Designing a minibinder for a DUF2726 domain-containing protein

The target is a DUF2726 domain-containing protein from Escherichia; the sequence used may be one domain of it.

Target sequence: MTNRERFFFNLVYNEFHHEFFIFSQVRMVDIIIPIFDKNTQYNSYIKAFRSISQYHIDFLIVDKTNFSIVCAIELDDYSHDLPDRIKRDNKINRIFKFTGITLLRSRKTTELLNKVRYYIRYYDVK

Starting binder, a minibinder of 64 residues: QKEKDKVYAAFEKAIAKYKEEAKKAKEKYKKAKEKGEDEDEEEEAANYKLTIPGALFRKILSIL

A model of the two together, with the target as the first chain:
């Protein structure tokens, strides 16, 4: 975890740790997997799994009361301007959108913290 | 002990909720493939679903 990510984690932790678990460096496959049956559709399963198996999410917010995933958080850096990174980011964004997990992202720590604040405080998590 | 029973009951409820979401994901996948109108990128996203986050739940239990 970078110093920038550690600083941001501490900001979110200090504000939200009473009501939420805050995880860092979460493997995407810990929360999202292929739809295919691993036993009867193995080739499709493993191809889709390998497509995302190396992805990590910077932070994940989980409700302490009901253990629901509240949102995923990505603190981007300038490497996200590279073409391969843009393609990867769009793929991740589409997968989160389809599965229904809110993904909040920004390259600016202050902006991202405000996005997290507004999302959590404006919308109840069921 | 009552607090731990409360936590375990919440886990059981959360597991049931995640299983129901997995059931909905199957229906969502079928609809995306039947439609066939959308681009390959949206079709690829339909290949994924939310799963029970067992590794995270084990981490939570280790803290309690």
């Amino acid at each position: 975890m970078t110093n920038r990510e550690r600083f941001f984690f501490n900001l979110v932790y200090n504000e939200f740790h009473h009501e939420f678990f805050i995880f860092s460096q979460v493997r995407m496959v810990d929360i999202i997997i292929p739809i295919f049956d691993k036993n009867t559709q193995y080739n499709s399963y493993i191809k889709a799994f390998r497509s995302i198996s190396q992805y990590h999410i910077d932070f994940l917010i989980v409700d302490k009361t009901n253990f629901s995933i509240v949102c995923a958080i990505e603190l981007d850096d300038y490497s996200h301007d590279l073409p391969d990174r843009i393609k990867r980011d769009n793929k991740i964004n589409r997968i989160f959108k389809f599965t229904g997990i809110t993904l909040l992202r920004s390259r600016k720590t202050t902006e991202l913290l405000n996005k997290v604040r507004y999302y959590i405080r404006y919308y109840d998590v069921k | 002990q009552k607090e731990k029973d409360k936590v375990y009951a919440a886990f059981e409820k959360a597991i049931a909720k995640y299983k129901e979401e997995a059931k909905k994901a199957k229906e969502k996948y079928k609809k995306a493939k039947e439609k066939g109108e959308d681009e390959d990128e949206e079709e690829e996203a339909a290949n994924y679903k939310l799963t029970i986050p067992g590794a995270l739940f084990r981490k939570i239990l280790s803290i309690l």

Every structure and every effect on binding described here was computed by a prediction model, not measured, and may not reflect what real molecules do.

Trial 1 applied A32T and Y48H to the starting design. Ala32, in the binder's helix 1, packed on target Phe98. Tyr48, in the binder's strand 1, lay against target Ile32, Pro34, Ala48, Ile52 and Ile95, and its side chain hydrogen-bonded to the backbone of target Ala48. The pair was predicted to impair binding strongly, so the start remained the best design so far. The model settled on no reliable placement for the variant. Histidine is smaller and more polar than tyrosine, which may suit this greasy patch poorly.

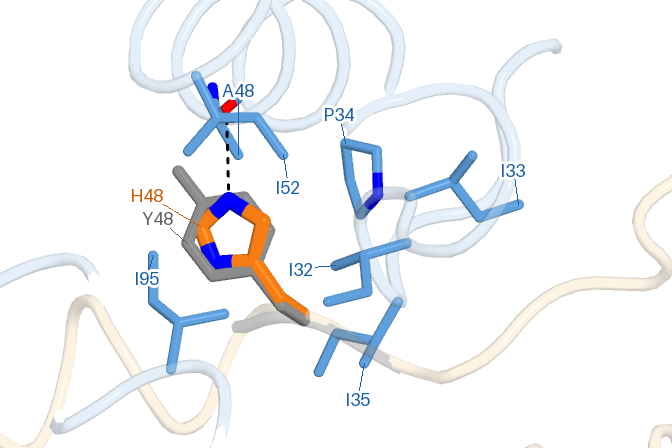
Y48H beside target Ile32, Pro34, Ala48, Ile52 and Ile95, with the old side chain in gray, the new one in orange and the target's residues in blue. Only one of the repeated predictions is pictured each time, with dashes for its possible hydrogen bonds; some don't hold up in repeat predictions, and the text doesn't count them.

Trial 2 applied A14K, K59Y and I60T. Ala14, in helix 1, touched target Phe67. In helix 3, Lys59 packed on target Phe23, while Ile60 packed on target Phe21, Phe23 and Phe67. The combination was predicted to impair binding strongly and was dropped. No trustworthy pose emerged, so the new contacts are unknown; threonine offers less greasy surface than isoleucine, a plausible part of the loss.

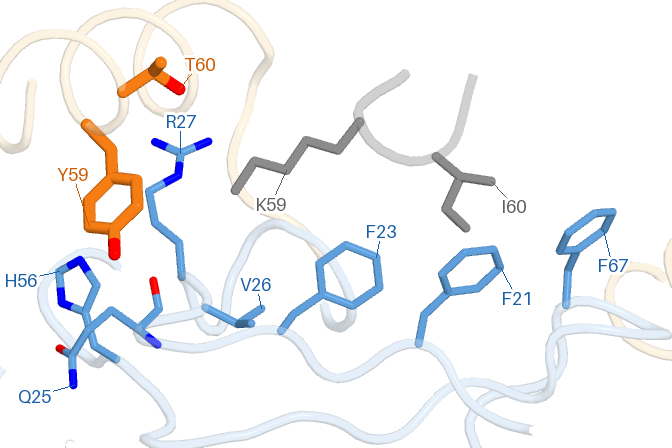
I60T and K59Y near target Phe21, Phe23 and Phe67, with the variant laid onto the earlier design's pose.

Trial 3 applied V7K, F11H and A14L, all in helix 1. Phe11 and Ala14 packed on target Phe67, and Val7 only grazed it. Binding was predicted to be strongly impaired, and the start stayed in place. Again the model gave no dependable pose. Lysine and histidine are more polar than the residues they replaced, which may have weakened the greasy contact with Phe67, but the mutations cannot be separated.

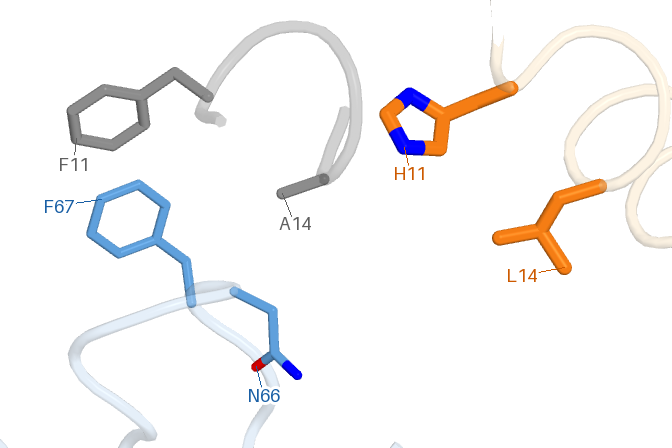
F11H and A14L near target Asn66 and Phe67, with the variant laid onto the earlier design's pose.

Trial 4 applied F11Y, A14Q and K28R, also in helix 1. Phe11 and Ala14 packed on target Phe67; Lys28 packed on target Phe98 and hydrogen-bonded to its backbone. Together the mutations were predicted to improve binding strongly, and all three were carried forward. The Gln14 side chain now hydrogen-bonded to the backbone of target Asn66 and Phe67. Arg28 kept the bond to Phe98, Tyr11 had no lasting contact, and binder Lys17 and Tyr18 lost their hydrogen bonds. The polar glutamine probably suited the exposed backbone there, though its share of the gain is unproven.

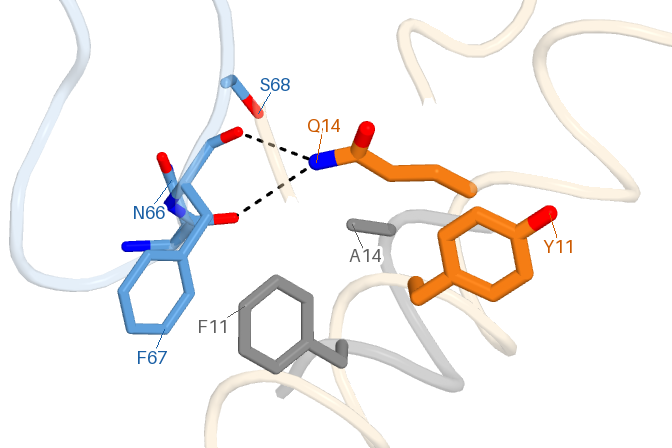
A14Q and F11Y near target Asn66, Phe67 and Ser68.

Trial 5 applied V7A and Y48F to this new best design. Val7 in helix 1 packed on target Phe67; Tyr48 in strand 1 had the greasy contacts and the hydrogen bond described in trial 1. The pair was predicted to impair binding strongly and was not kept. Ala7 still touched Phe67, and Phe48 kept its ring contacts but lost the bond to Ala48, since phenylalanine has no hydroxyl. Gln14 also lost its bond to Phe67, so the blame may be shared.

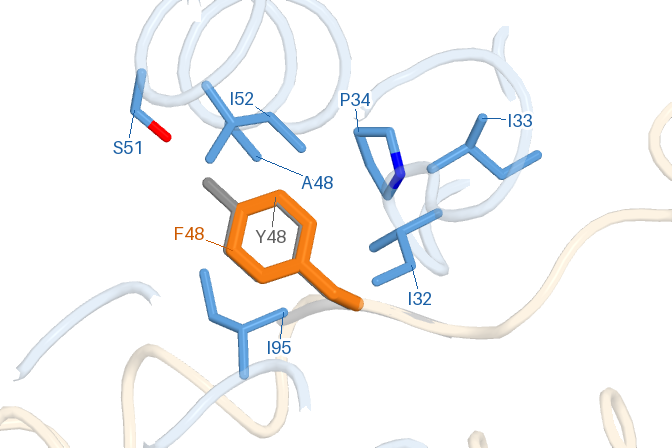
Y48F beside target Ile32, Pro34, Ala48, Ile52 and Ile95.

Trial 6 applied Y29S and A45L. Tyr29 in helix 1 packed on target Ile35 and Phe36; Ala45 in helix 2 packed on target Arg94, Ile95 and Phe98. The change was predicted to impair binding, though less severely than in the earlier failures, and was rejected. Leu45 added a contact with target Lys91, and binder Glu42 formed a salt bridge with Arg94. Ser29, however, scarcely reached Ile35. Losing a large aromatic side chain probably outweighed those additions.

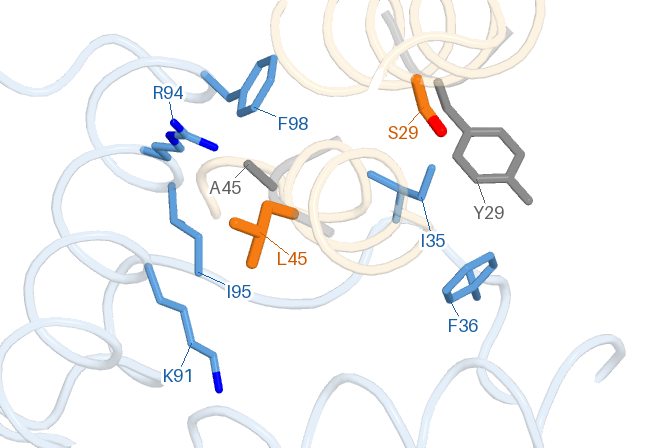
A45L and Y29S near target Ile35, Phe36, Arg94, Ile95 and Phe98.

Trial 7 applied Q14I, F57L and I63Q. Gln14 in helix 1 hydrogen-bonded to the backbone of target Asn66 and Phe67. In helix 3, Phe57 packed on target Phe67 and Ile63 on target Phe21. Binding was predicted to be strongly impaired, and the trial 4 design stood. Ile14 packed on target Ser68 without hydrogen bonds, Leu57 lost its lasting contact, and Gln63 hardly met Phe21. Isoleucine's side chain cannot hydrogen-bond, which may account for part of the loss.

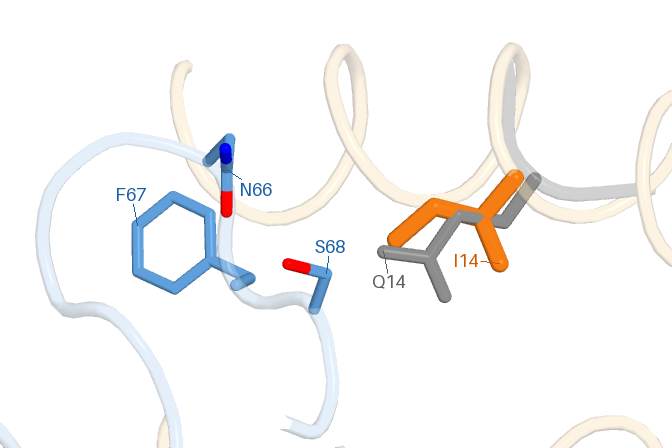
Q14I near target Asn66, Phe67 and Ser68.

Trial 8 applied E42W and A46M, both in helix 2. Glu42 had no lasting target contact, and Ala46 only brushed target Ile35 and Phe98. The pair was predicted to impair binding strongly and was discarded. Trp42 packed on target Arg94, Lys97 and Phe98, and Met46 on Phe98, yet Gln14 lost both hydrogen bonds and Lys6 left Phe67. The bulkier side chains may have shifted the helices, trading one set of contacts for another.

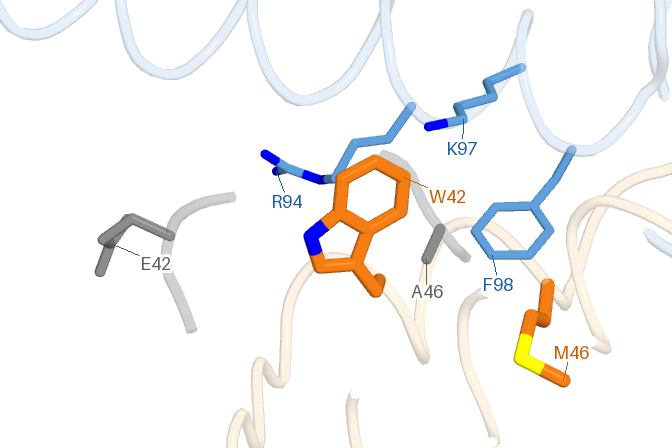
E42W and A46M near target Arg94, Lys97 and Phe98, with the old binder laid onto the new pose.

Trial 9 applied Y48F, K49R and T51I. Tyr48 kept its role from trial 1. Lys49, also in strand 1, and Thr51, in the following loop, paired backbone to backbone with target Ile33 and Ile31 respectively; Lys49 packed on Ile33 and Ile35, and Thr51 on Ile31 and Ile33. The set was predicted to impair binding strongly and was set aside. Arg49 and Ile51 preserved the pairing, and Ile51 also touched target Asp30. The clearest loss was the tyrosine's hydrogen bond to Ala48.

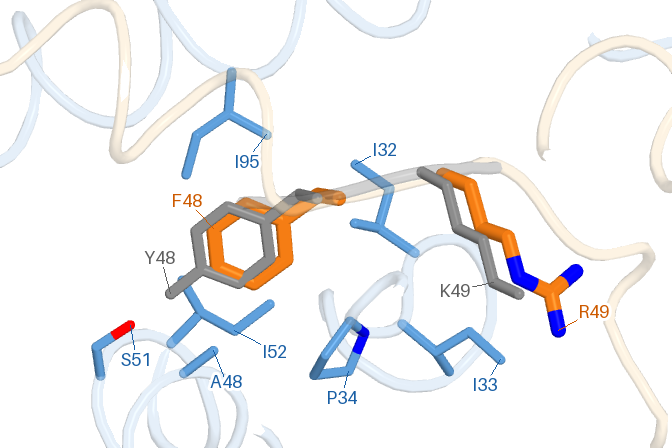
Y48F and K49R near target Ile32, Ile33, Pro34, Ala48 and Ile95.

Trial 10 applied A10F and L56M. Ala10 in helix 1 packed on target Phe67, and Leu56 in helix 3 on target Phe23 and Val62. Binding was predicted to be strongly impaired, leaving the best design so far unchanged. Met56 held the same contacts, and Phe10 added Asn66. But Gln14 lost both hydrogen bonds, perhaps because the larger Phe10 crowded this part of the helix.

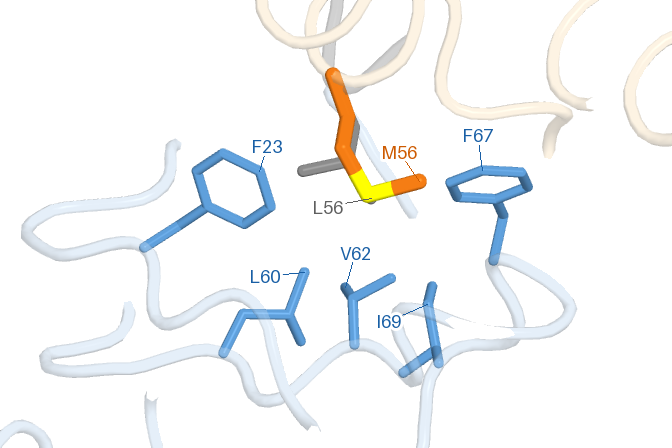
L56M near target Phe23, Leu60, Val62 and Phe67.

Trial 11 applied Y48F, T51A and A55S. Tyr48 and Thr51 had the contacts given in trial 9; Ala55 in helix 3 lay at the edge of target Asp30. The result was predicted to impair binding, by a moderate margin, and was not adopted. Ala51 kept its backbone pairing, and Ser55 gained a hydrogen bond to Asp30. Phe48 again lacked the bond to Ala48, which may have mattered more than the new one.

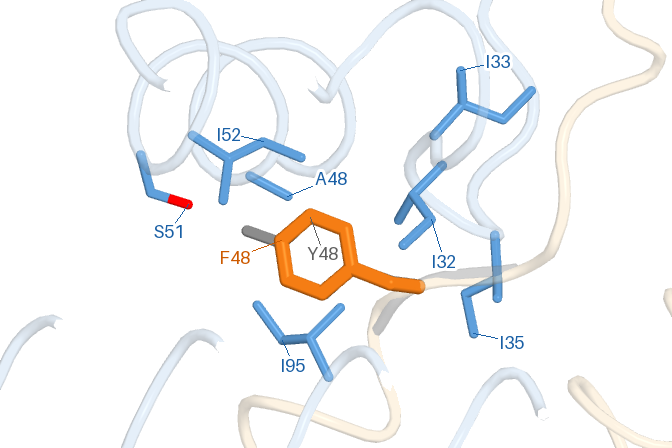
Y48F near target Ile32, Ala48, Ile52 and Ile95.

Trial 12 applied Q14I and R28L in helix 1. Both old side chains hydrogen-bonded to target backbone: Gln14 at Asn66 and Phe67, Arg28 at Phe98. The pair was predicted to impair binding strongly, and the trial 4 design was retained. Ile14 packed on target Ser68 and Leu28 on Phe98. Neither greasy side chain can form hydrogen bonds, a likely reason for the loss.

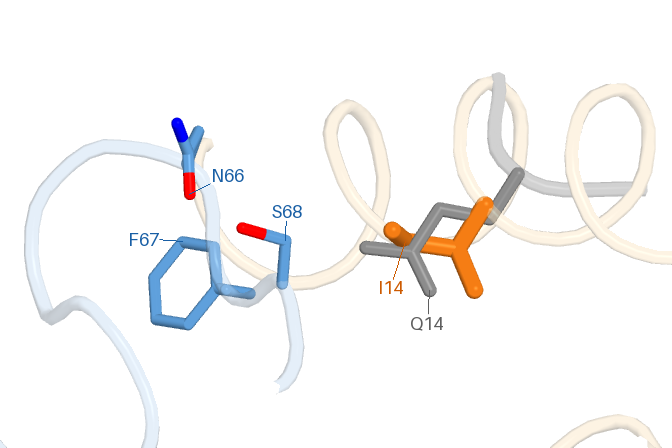
Q14I near target Asn66, Phe67 and Ser68.

Trial 13 applied Y48L and L56F. Tyr48 held its greasy patch and its bond to Ala48; Leu56 in helix 3 packed on target Phe23 and Val62. Binding was predicted to be strongly impaired, and neither mutation was kept. Leu48 lost contact with target Pro34 and Ala48, while Phe56 reached Asp30, Ile31 and Leu60 but left Val62. Leucine has neither tyrosine's ring nor its hydroxyl, which fits the loss at position 48.

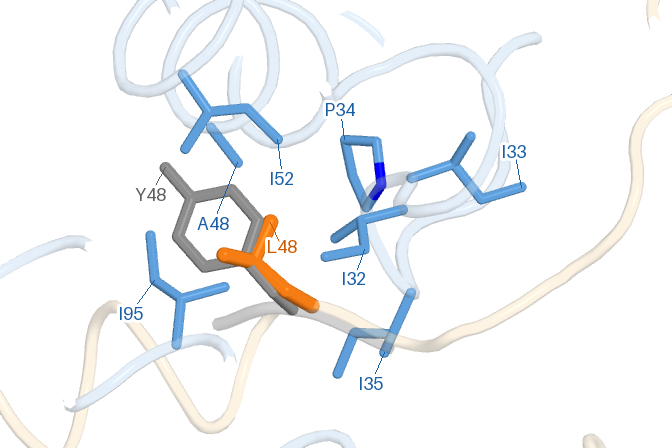
Y48L near target Ile32, Pro34, Ala48, Ile52 and Ile95.

Trial 14 applied A25W, A45I and N47W. Ala25 in helix 1 barely met target Ile35. In helix 2, Ala45 packed on target Arg94, Ile95 and Phe98, and Asn47 packed on Phe36 and paired backbone to backbone with Ile35. The trio was predicted to impair binding strongly and was abandoned. With no reliable pose, the new contacts cannot be read; the much larger tryptophans may simply not have fitted.

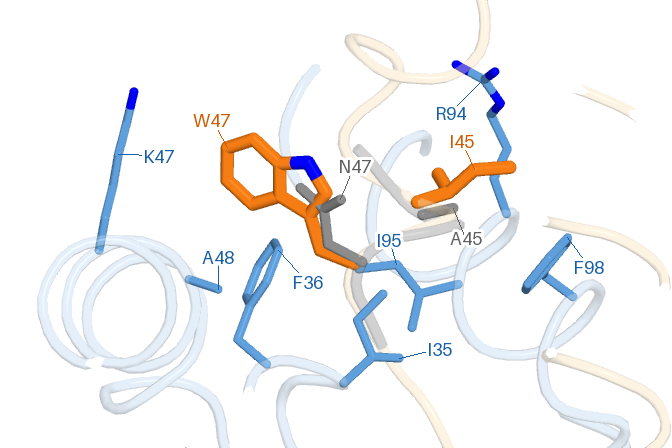
N47W and A45I near target Ile35, Phe36, Arg94, Ile95 and Phe98.

Trial 15 applied N47A and L50P. Asn47 had the contacts just described; Leu50 in strand 1 packed on target Thr99 and Ile101. The pair was predicted to improve binding plainly, and both mutations were carried forward. Ala47 and Pro50 kept the old contacts, as the pairing at 47 never used the side chain. Nearby, Lys49 gained Pro34, Thr51 gained Ile32, and Leu56 exchanged Val62 for Leu60. These small shifts do not fully explain the gain.

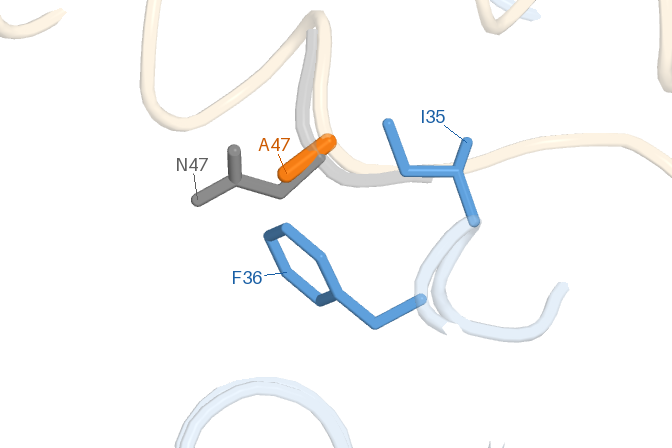
N47A near target Ile35 and Phe36.

Trial 16 applied A25H, E44R and K49R to the updated design. Ala25 in helix 1 barely met target Ile35; Glu44 in helix 2 lay at the fringe of target Ser51, Lys91 and Arg94; Lys49 paired with Ile33 and packed on Ile33, Pro34 and Ile35. Binding was predicted to be strongly impaired, so the trial 15 design stayed. His25 packed on Thr99, Arg49 lost Pro34, and Arg44 lost its marginal contacts. Placing positive charge near Lys91 and Arg94 was probably unfavorable.

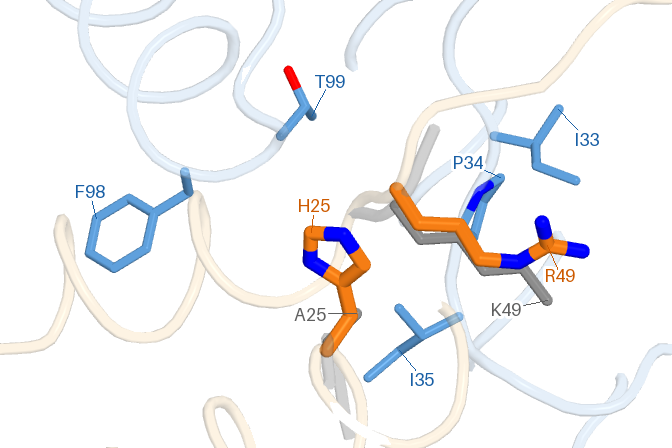
K49R and A25H near target Ile33, Pro34, Ile35 and Thr99.

Trial 17 applied E42D and P53S. Glu42 in helix 2 packed on target Phe98, and Pro53, in the loop before helix 3, on target Ile69. The pair was predicted to impair binding strongly and was turned down. Asp42 kept its contact, and Ser53 gained hydrogen bonds with target Asp30 but lost Ile69. Gln14 lost its own bonds as well, so the new polar contacts may not have paid for what disappeared.

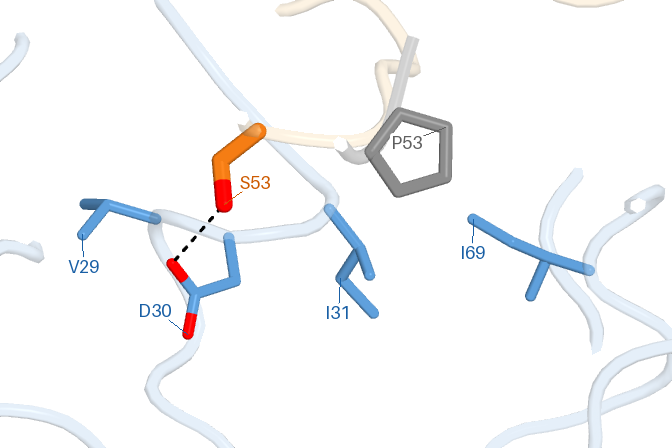
P53S near target Asp30, Ile31 and Ile69.

Trial 18 applied A10K, Q14I and K49R. Ala10 in helix 1 packed on target Phe67; Gln14 and Lys49 had their usual contacts. The set was predicted to impair binding strongly and was not carried forward. Lys10 gained a hydrogen bond to the backbone of target Thr65, but Ile14 only packed on Phe67, and Arg49 lost Pro34. Losing glutamine's hydrogen bonds is a likely contributor.

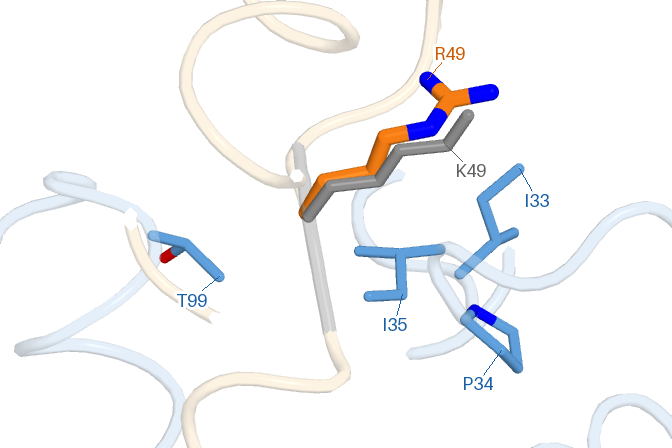
K49R near target Ile33, Pro34 and Ile35.

Trial 19 applied Q14L and I52R. Gln14 hydrogen-bonded to the backbone of Asn66 and Phe67, and Ile52, in the loop after strand 1, just reached target Asp30. The pair was predicted to impair binding strongly and was rejected. Leu14 packed on Ser68 without hydrogen bonds, while Arg52 stayed at the margin of Asp30. The loss at position 14 is the clearer explanation.

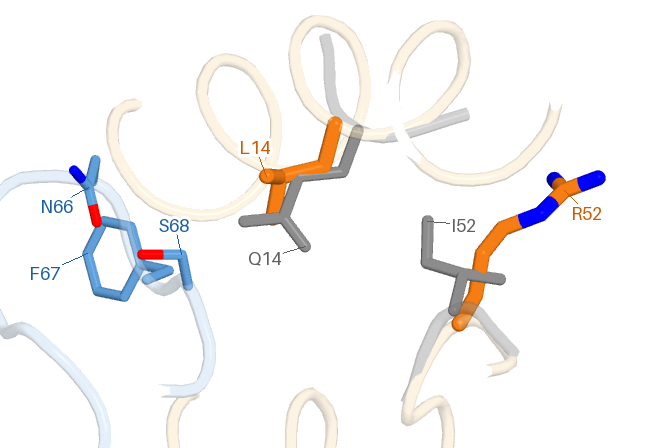
Q14L and I52R, with target Asn66, Phe67 and Ser68.

The best design overall was therefore that of trial 15, carrying F11Y, A14Q, K28R, N47A and L50P. It was predicted to bind far better than the start.

Final binder sequence: QKEKDKVYAAYEKQIAKYKEEAKKAKERYKKAKEKGEDEDEEEEAAAYKPTIPGALFRKILSIL

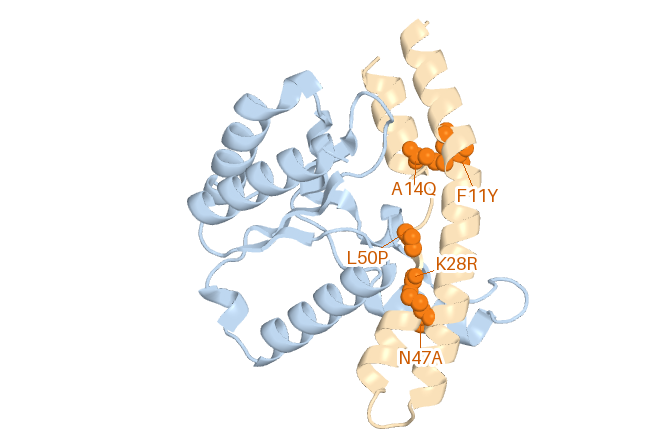
The whole final complex, with the target in pale blue, the binder in pale orange and the side chains that differ from the start as orange spheres.

For this target, the predictions favor a helix 1 that combines small or greasy residues at positions 7 and 10, against target Phe67, with polar side chains that reach backbone. Glutamine at 14 was the clearest example: lysine, leucine and isoleucine there all appeared in weakened designs, though always beside other mutations. Arginine at 28 is favored for its bond at Phe98, and a large aromatic at 29 for Ile35 and Phe36.

In strand 1, tyrosine at 48 is favored because it joins a greasy ring to a hydrogen bond at target Ala48; phenylalanine, leucine and histidine all came with losses. Lysine at 49 was preferred to arginine in every combination tried. Proline at 50 and alanine at 47 are supported only as a pair, and backbone pairing at 47, 49 and 51 should be preserved.

Helix 2 is best kept slim at 45 and 46, with acidic residues facing target Lys91 and Arg94. Helix 3 favors leucine at 56, phenylalanine at 57 and isoleucine at 60 against the target's greasy surface. The predictions advise against swapping glutamine 14 for a greasy residue, removing the tyrosine hydroxyl at 48, adding bulk to helix 2, or counting on a new contact to repay a lost one.